# Side-chain changes at a nanobody interface with an NTF2 fold protein

The target was an NTF2 fold immunity protein domain-containing protein from Pseudomonadota.

Target sequence: MFAKDVFICFMNEMYEWESYAIDIGLVDNIEKHRKIVKNIFNKYCTSKDRKRGKPNILSASAISNYDLSTQPIYNIEDKDKKLIIYTKQTNKAENNFRYTLILRNGKWLIDKKEISYDDGENWEKSIL

Starting nanobody, numbered sequentially along the chain: QVQLQESGGGLVQAGGSLRLSCAASGRTFSIPTTGWFRQAPGKEREFVAAIYISIGATNYADSVKGRFTISRDNAKNTVYLQMNSLKPEDTAVYYCAAKSFDVGGLAYVYWGQGTQVTVSS

Predicted complex (target, then binder):
Amino acid sequence: MFAKDVFICFMNEMYEWESYAIDIGLVDNIEKHRKIVKNIFNKYCTSKDRKRGKPNILSASAISNYDLSTQPIYNIEDKDKKLIIYTKQTNKAENNFRYTLILRNGKWLIDKKEISYDDGENWEKSIL
Amino acid sequence: QVQLQESGGGLVQAGGSLRLSCAASGRTFSIPTTGWFRQAPGKEREFVAAIYISIGATNYADSVKGRFTISRDNAKNTVYLQMNSLKPEDTAVYYCAAKSFDVGGLAYVYWGQGTQVTVSS
Repeated sequence: MFAKDVFICFMNEMYEWESYAIDIGLVDNIEKHRKIVKNIFNKYCTSKDRKRGKPNILSASAISNYDLSTQPIYNIEDKDKKLIIYTKQTNKAENNFRYTLILRNGKWLIDKKEISYDDGENWEKSIL
Repeated sequence: QVQLQESGGGLVQAGGSLRLSCAASGRTFSIPTTGWFRQAPGKEREFVAAIYISIGATNYADSVKGRFTISRDNAKNTVYLQMNSLKPEDTAVYYCAAKSFDVGGLAYVYWGQGTQVTVSS
């Protein structure tokens, strides 16, 4: 599975999960949601302790953080065993995101997400 | 660019069963979520059931829980609604609808034409 496909699949499955969480409620079904999100992260993300993010801490928004139609990919940097995907929001904030994917044991996995408030000049840690 | 076609409606006695089908064509890869809605004469359209294909989840309205089952045949791009223990109150036009990755937001954006279900006493 190519790195770009891993990224798109992750975003699409998280978007679908967020849609489900909004439809049935997040709080009343929290352990059901944790199982779903953990399965998605196990499929597409590196195994690390994301203390401040999913799947440890769940959140869902009607304006999805995973909706590629409102933050399309605009650049991809390919560096052998590392690939960086850039997206940009189409809203007034126009925040940029970049996602670092790494090749581990023949599998591309999403390792981290970063945000830029200044059109790619400075980057900060962001929650996946 | 997704077309949805319902089938399987008809007349059935109370306590009976029907299976509705929703066949999808076009960019079916881009529709992660398919749902069923119904509208009785003079009433607002109401949610019945939804299936979230990629995450393996379902959602049902309270009025149909335990009686209706939504499922999907991956090979046929078809979503089914198995309706058991039907009641006269289930009489309505049933619509299938789909969400799309290609359209922003979380709304159902594609709709079928509807199929009539009539449950007689």

All structures and outcomes described here were computed from a structural model and, however plausible, remain unverified by measurement.

## CDR1 and CDR2 around target E16

The first mutant carried Y52S in CDR2, and its complex was predicted to form far less readily than that of the starting design, the initial reference. The tyrosine had rested against target E16 and Y20 and hydrogen-bonded to D23. With serine, no reliable binding arrangement emerged, so the new contacts could not be assessed.

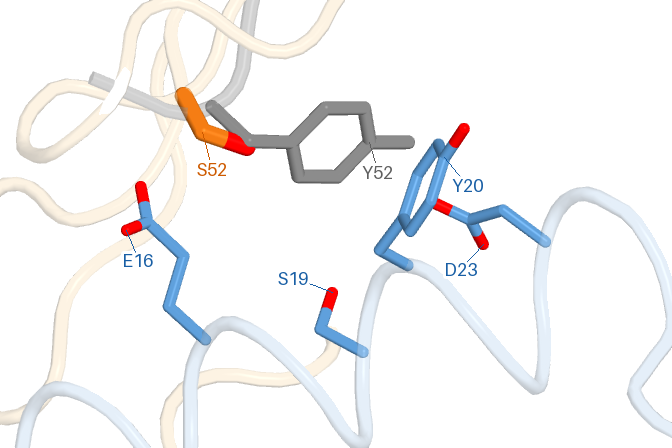
Y52S is overlaid on the reference pose, with the old side chain in gray, the new one in orange, and target E16, S19, Y20 and D23 in blue. Each close-up shows one of several predicted models, with close polar atoms joined by dashes; the text counts only contacts that most of the models share.

In the event of Y52E, predicted affinity decreased sharply. This mutant could not be placed with confidence either. A negative charge where tyrosine had met the acidic target residues E16 and D23 may have been unfavorable.

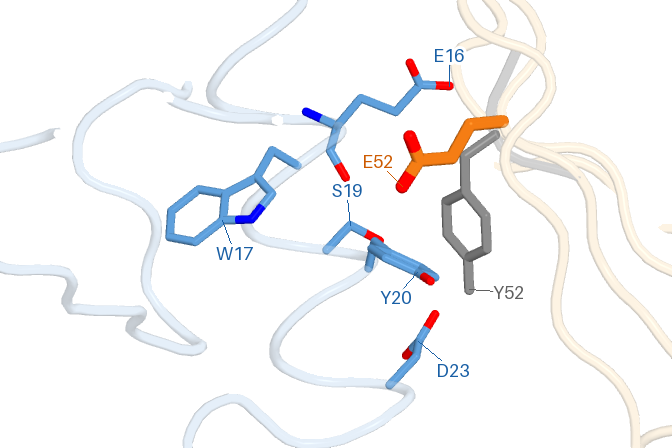
Y52E is overlaid on the reference pose beside target E16, Y20 and D23.

As for P32T in CDR1, modelled binding suffered. Proline had touched target E16, whereas threonine reached both Y15 and E16. The contacts did not explain the decline.

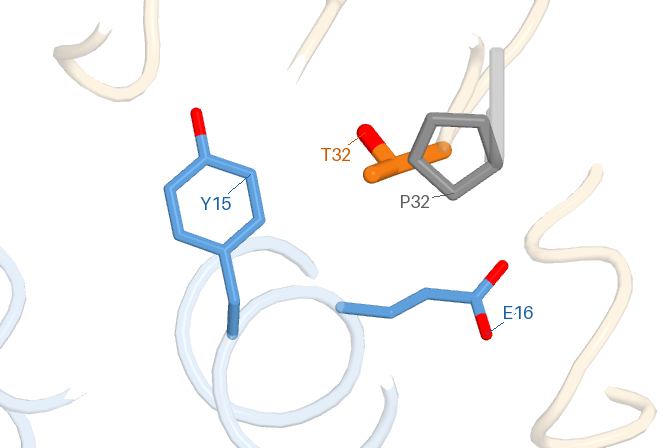
P32T is shown with target Y15 and E16.

The predicted grip of the I55V mutant loosened. In CDR2, isoleucine had lain against target E16, W17, Y20 and I36. Valine kept the backbone hydrogen bond to E16 but no longer reached Y20, suggesting that, with one carbon fewer, it filled this largely hydrophobic patch less well.

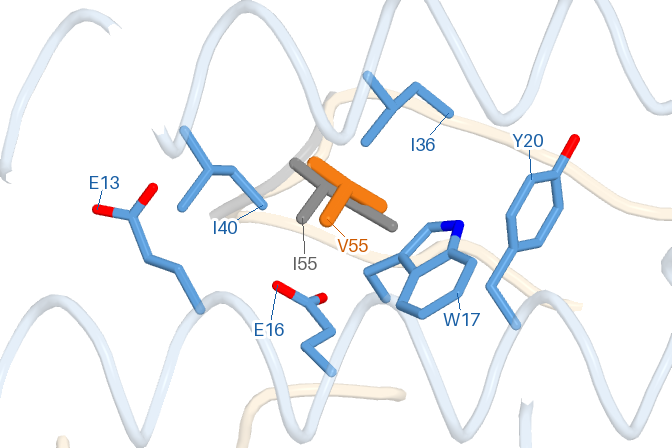
I55V is shown among target E16, W17, Y20 and I36.

## The three loops along the target helix

When the binder underwent L106F in CDR3, its complex was predicted to form more readily, and this mutant became the reference. Phenylalanine retained leucine's contacts with target Y15, S19, I22 and A62 and added E18 and S64. The larger ring probably covered more of the surface between the helix and the neighboring loop.

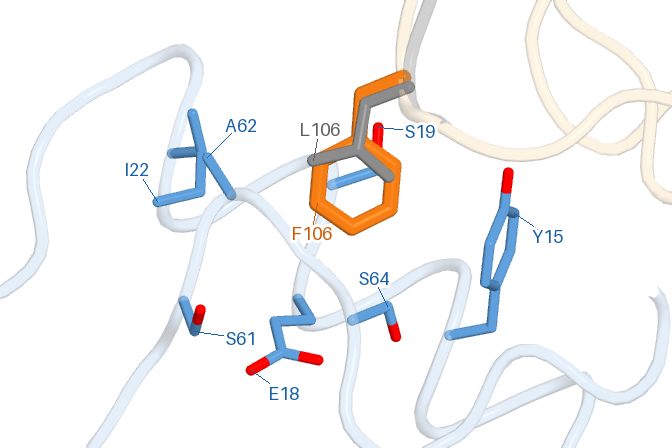
L106F is shown with target Y15, E18, S19, I22, A62 and S64.

With Y52L, expected affinity fell steeply. Leucine is hydrophobic but has neither the ring nor the hydroxyl of the tyrosine that had met target E16, Y20 and D23. No dependable pose was obtained, leaving the cause uncertain.

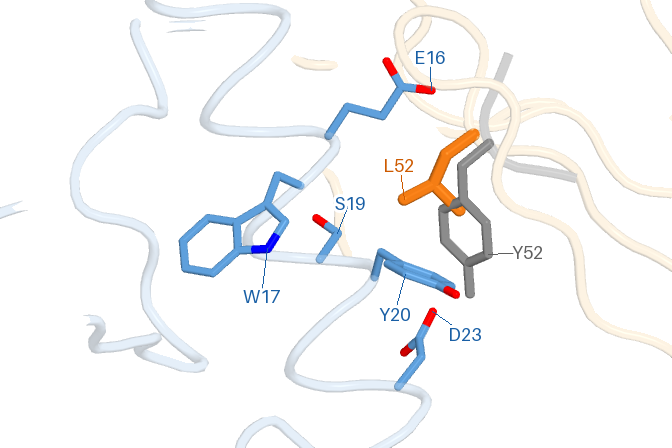
Y52L is shown near target E16, Y20 and D23.

In the case of P32H, predicted binding improved, and the change was carried forward. Histidine touched target Y15 as well as E16, although binder F106 lost contact with target S64. Threonine had reached the same pair without benefit, so the gain may have reflected how the flat imidazole ring fitted against them.

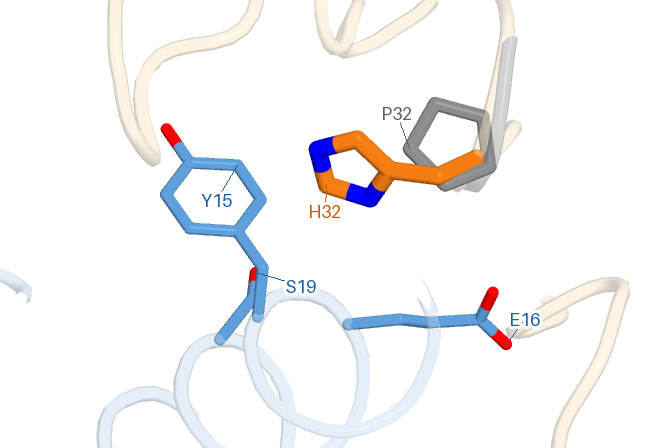
P32H is shown with target Y15, E16 and S19.

The computed grip of the H32R mutant slackened. Arginine stayed against target Y15, hydrogen-bonded to it and formed a salt bridge with E16. Nearby, binder T33 gained hydrogen bonds to target E16, while binder I55 reached target E13 but lost its backbone bond to E16. This rearrangement, or the cost of immobilizing a long side chain, may have outweighed the new bonds.

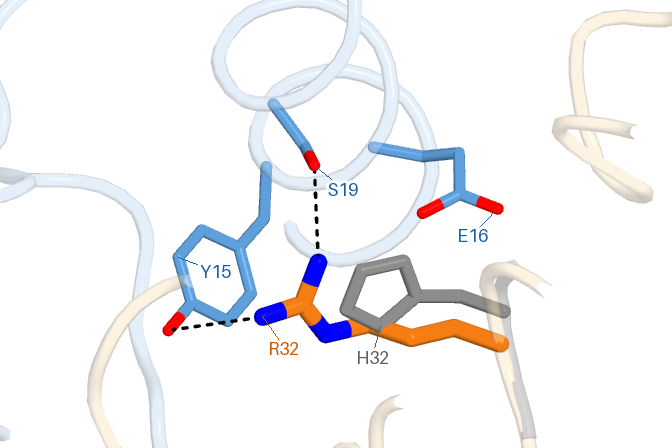
H32R is shown beside target Y15, E16 and S19.

When S54Y was introduced in CDR2, the complex was expected to form more readily, and the mutant became the reference. Serine had touched target E13 and hydrogen-bonded to E16 through both backbone and side chain. Tyrosine kept only the backbone bond but packed against E16, while binder Y52 ceased to pack against target D23. The ring's broad surface apparently repaid these losses.

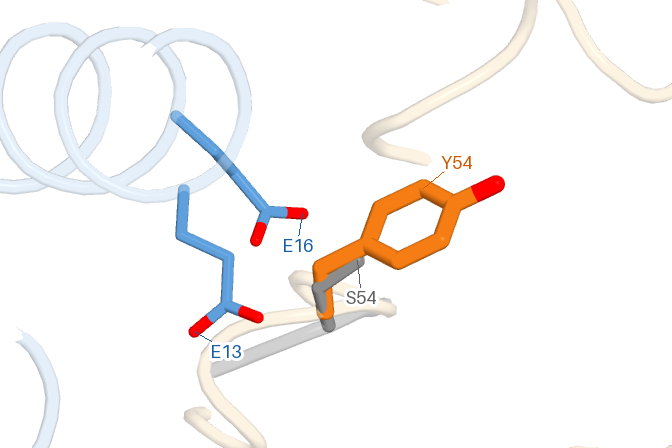
S54Y is shown with target E13 and E16.

## CDR2 around target Y20

In the event of A57R, predicted affinity dropped greatly. Alanine had sat against target Y20, but the mutant adopted a different pose, in which arginine hydrogen-bonded to target N12 and formed a salt bridge with D67. The original site probably accommodated a long, charged side chain poorly.

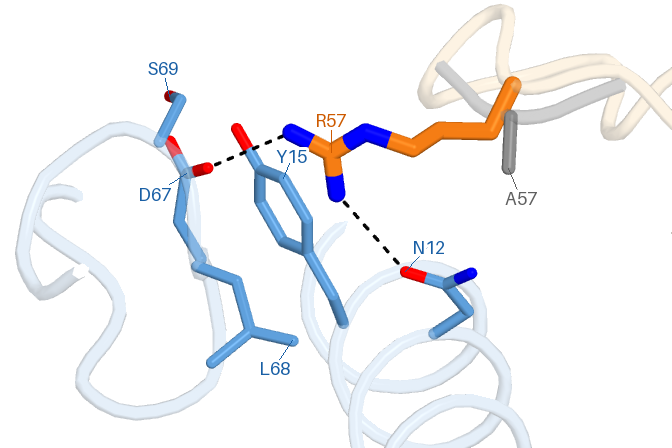
A57R is shown near target N12, Y15 and D67, with the reference binder overlaid on the mutant's pose.

On the matter of I55Y, modelled binding suffered severely. Isoleucine had fitted among target E13, E16, W17, Y20 and I36, whereas the mutant had no well-defined placement. Together with the valine result, this suggested a site sensitive to size and shape, for which tyrosine was too bulky.

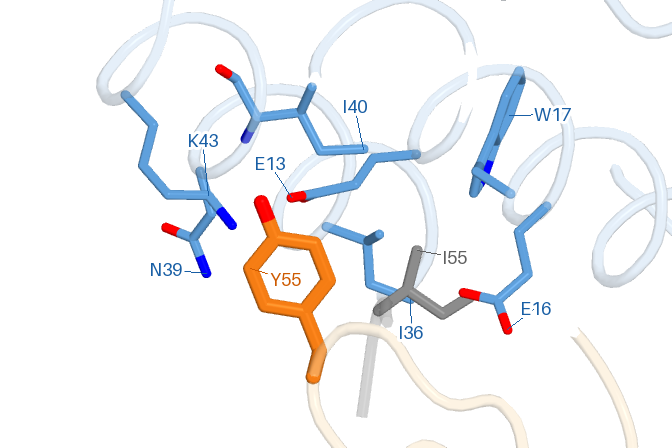
I55Y is overlaid on the reference pose among target E13, E16, W17, I36 and I40.

The predicted grip of the Y52V mutant loosened greatly. Valine still touched target E16 and Y20 but could not hydrogen-bond to D23. Binder I55 exchanged target Y20 and I36 for I40, and the backbone of binder T58 bonded to target Y20. The effects thus spread along CDR2, although none could be singled out as the cause.

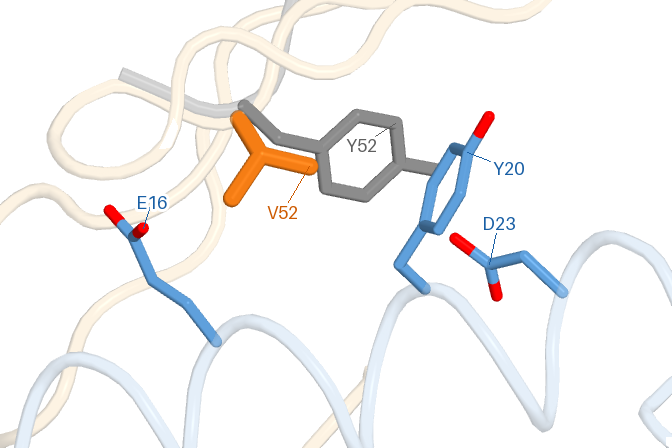
Y52V is shown with target E16, Y20 and D23.

## Contacts around target Y15 and E16

When the binder underwent the reversion F106L, its complex was predicted to form less readily. Leucine kept target S19, I22 and A62 but lost Y15 and E18, and binder H32 lost its packing against target Y15 and E16. The phenylalanine may therefore have supported the seating of CDR1 as well as making its own contacts.

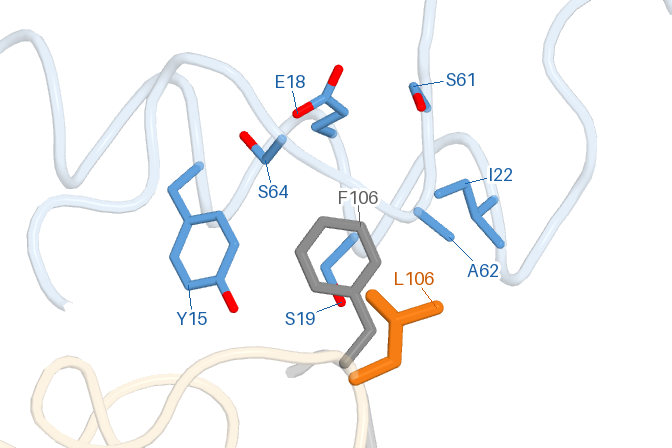
F106L is shown with target Y15, E18, S19, I22 and A62.

With Y54G, computed affinity decreased. The backbone hydrogen bond to target E16 survived, but the packing against that residue disappeared with the ring. Lost surface contact and a more flexible loop were both plausible causes.

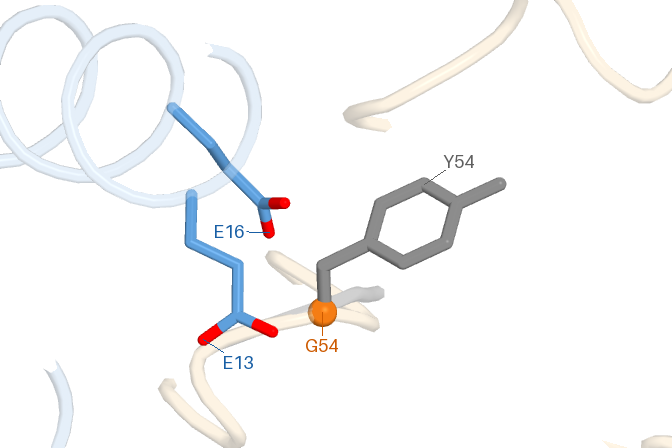
Y54G is shown beside target E13 and E16.

As for the reversion H32P, predicted binding suffered. Proline touched target E16 but not Y15, and the renewed contact between binder F106 and target S64 did not compensate. This again suggested that histidine fitted the two helical residues particularly well.

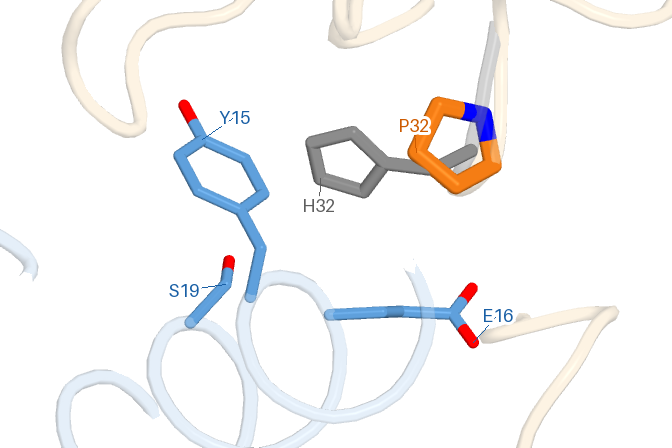
H32P is shown with target Y15, E16 and S19.

## CDR2 and CDR3 against the target's tyrosines

The modelled grip of the A57I mutant neither tightened nor loosened appreciably, and alanine was retained. Isoleucine kept the contact with target Y20 and added I36, while binder N59 parted from target I24. The gain and the loss may have cancelled.

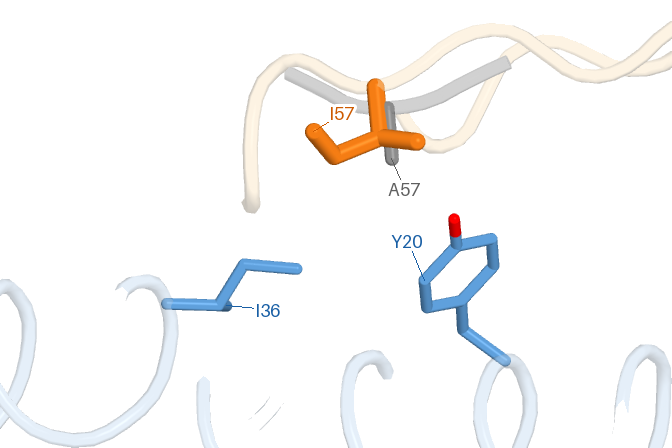
A57I is shown with target Y20 and I36.

When F101H was introduced in CDR3, the complex was predicted to form far less readily. Both rings lay against target N12 and Y15, so the contacts alone offered no explanation. Histidine is smaller and more polar, and may have been costly to withdraw from water without a compensating hydrogen bond.

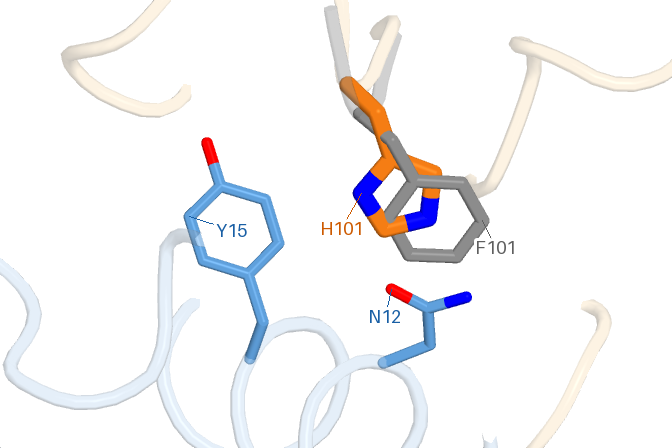
F101H is shown against target N12 and Y15.

In the event of Y52G, predicted affinity stayed about the same, and the reference kept its tyrosine. Glycine only grazed target E16 and no longer met Y20 or D23. Binder Y54 lost its packing on target E16, binder I55 lost target Y20 and I36, and binder T58 gained a backbone bond to target Y20. The contacts did not explain this tolerance, since the valine mutant had shifted similarly. Glycine may have allowed a backbone conformation unavailable to the other replacements.

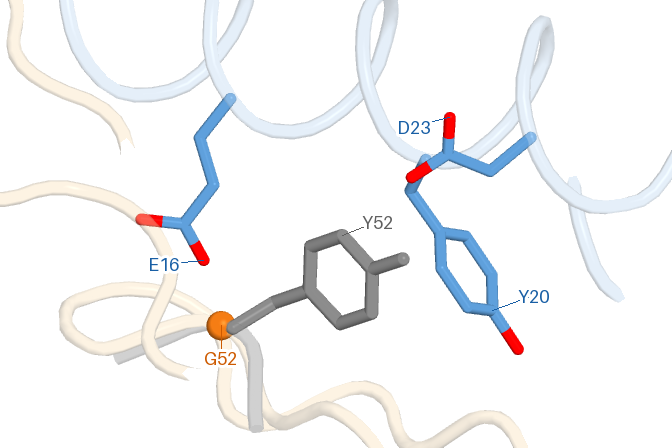
Y52G is shown near target E16, Y20 and D23.

## The interface as a whole

The best design combined L106F, P32H and S54Y. Its interface was modelled with confidence, and it was predicted to bind far better than the starting nanobody.

Final sequence: QVQLQESGGGLVQAGGSLRLSCAASGRTFSIHTTGWFRQAPGKEREFVAAIYIYIGATNYADSVKGRFTISRDNAKNTVYLQMNSLKPEDTAVYYCAAKSFDVGGFAYVYWGQGTQVTVSS

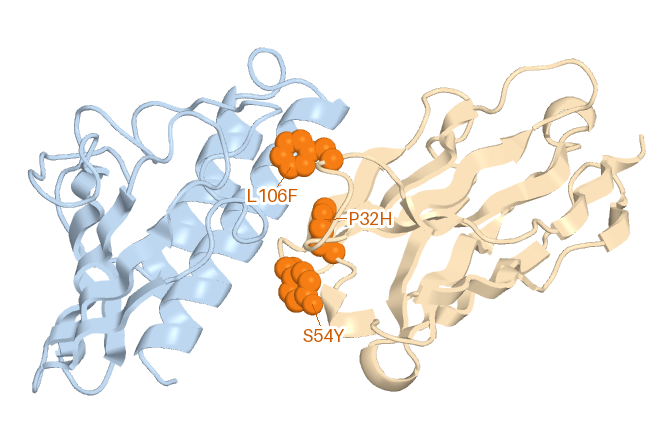
The final complex is shown with the target in pale blue, the binder in pale orange, and the side chains that differ from the start as orange spheres.

The predictions favored a binder that laid rings along the target helix from N12 to I24: histidine at binder position 32, tyrosine at 54, and phenylalanine at 101 and 106. Isoleucine suited position 55 better than a smaller or a bulkier residue. Polar contacts accompanied this packing, from the backbone of binder residues 53 to 55 to target E16, from binder K99 to target S19 and D23, and from the backbone of binder G105 to target Y15, although K99 and G105 were never varied.

At binder position 52, the predictions favored keeping tyrosine, tolerated glycine, and weighed heavily against serine, glutamate, leucine and valine. Position 57 accepted the nonpolar alanine or isoleucine. The other choices to avoid, on this computed evidence, included histidine at 101, threonine at 32, glycine at 54, and arginine at 32 or 57, where even a new salt bridge came with weaker predicted binding.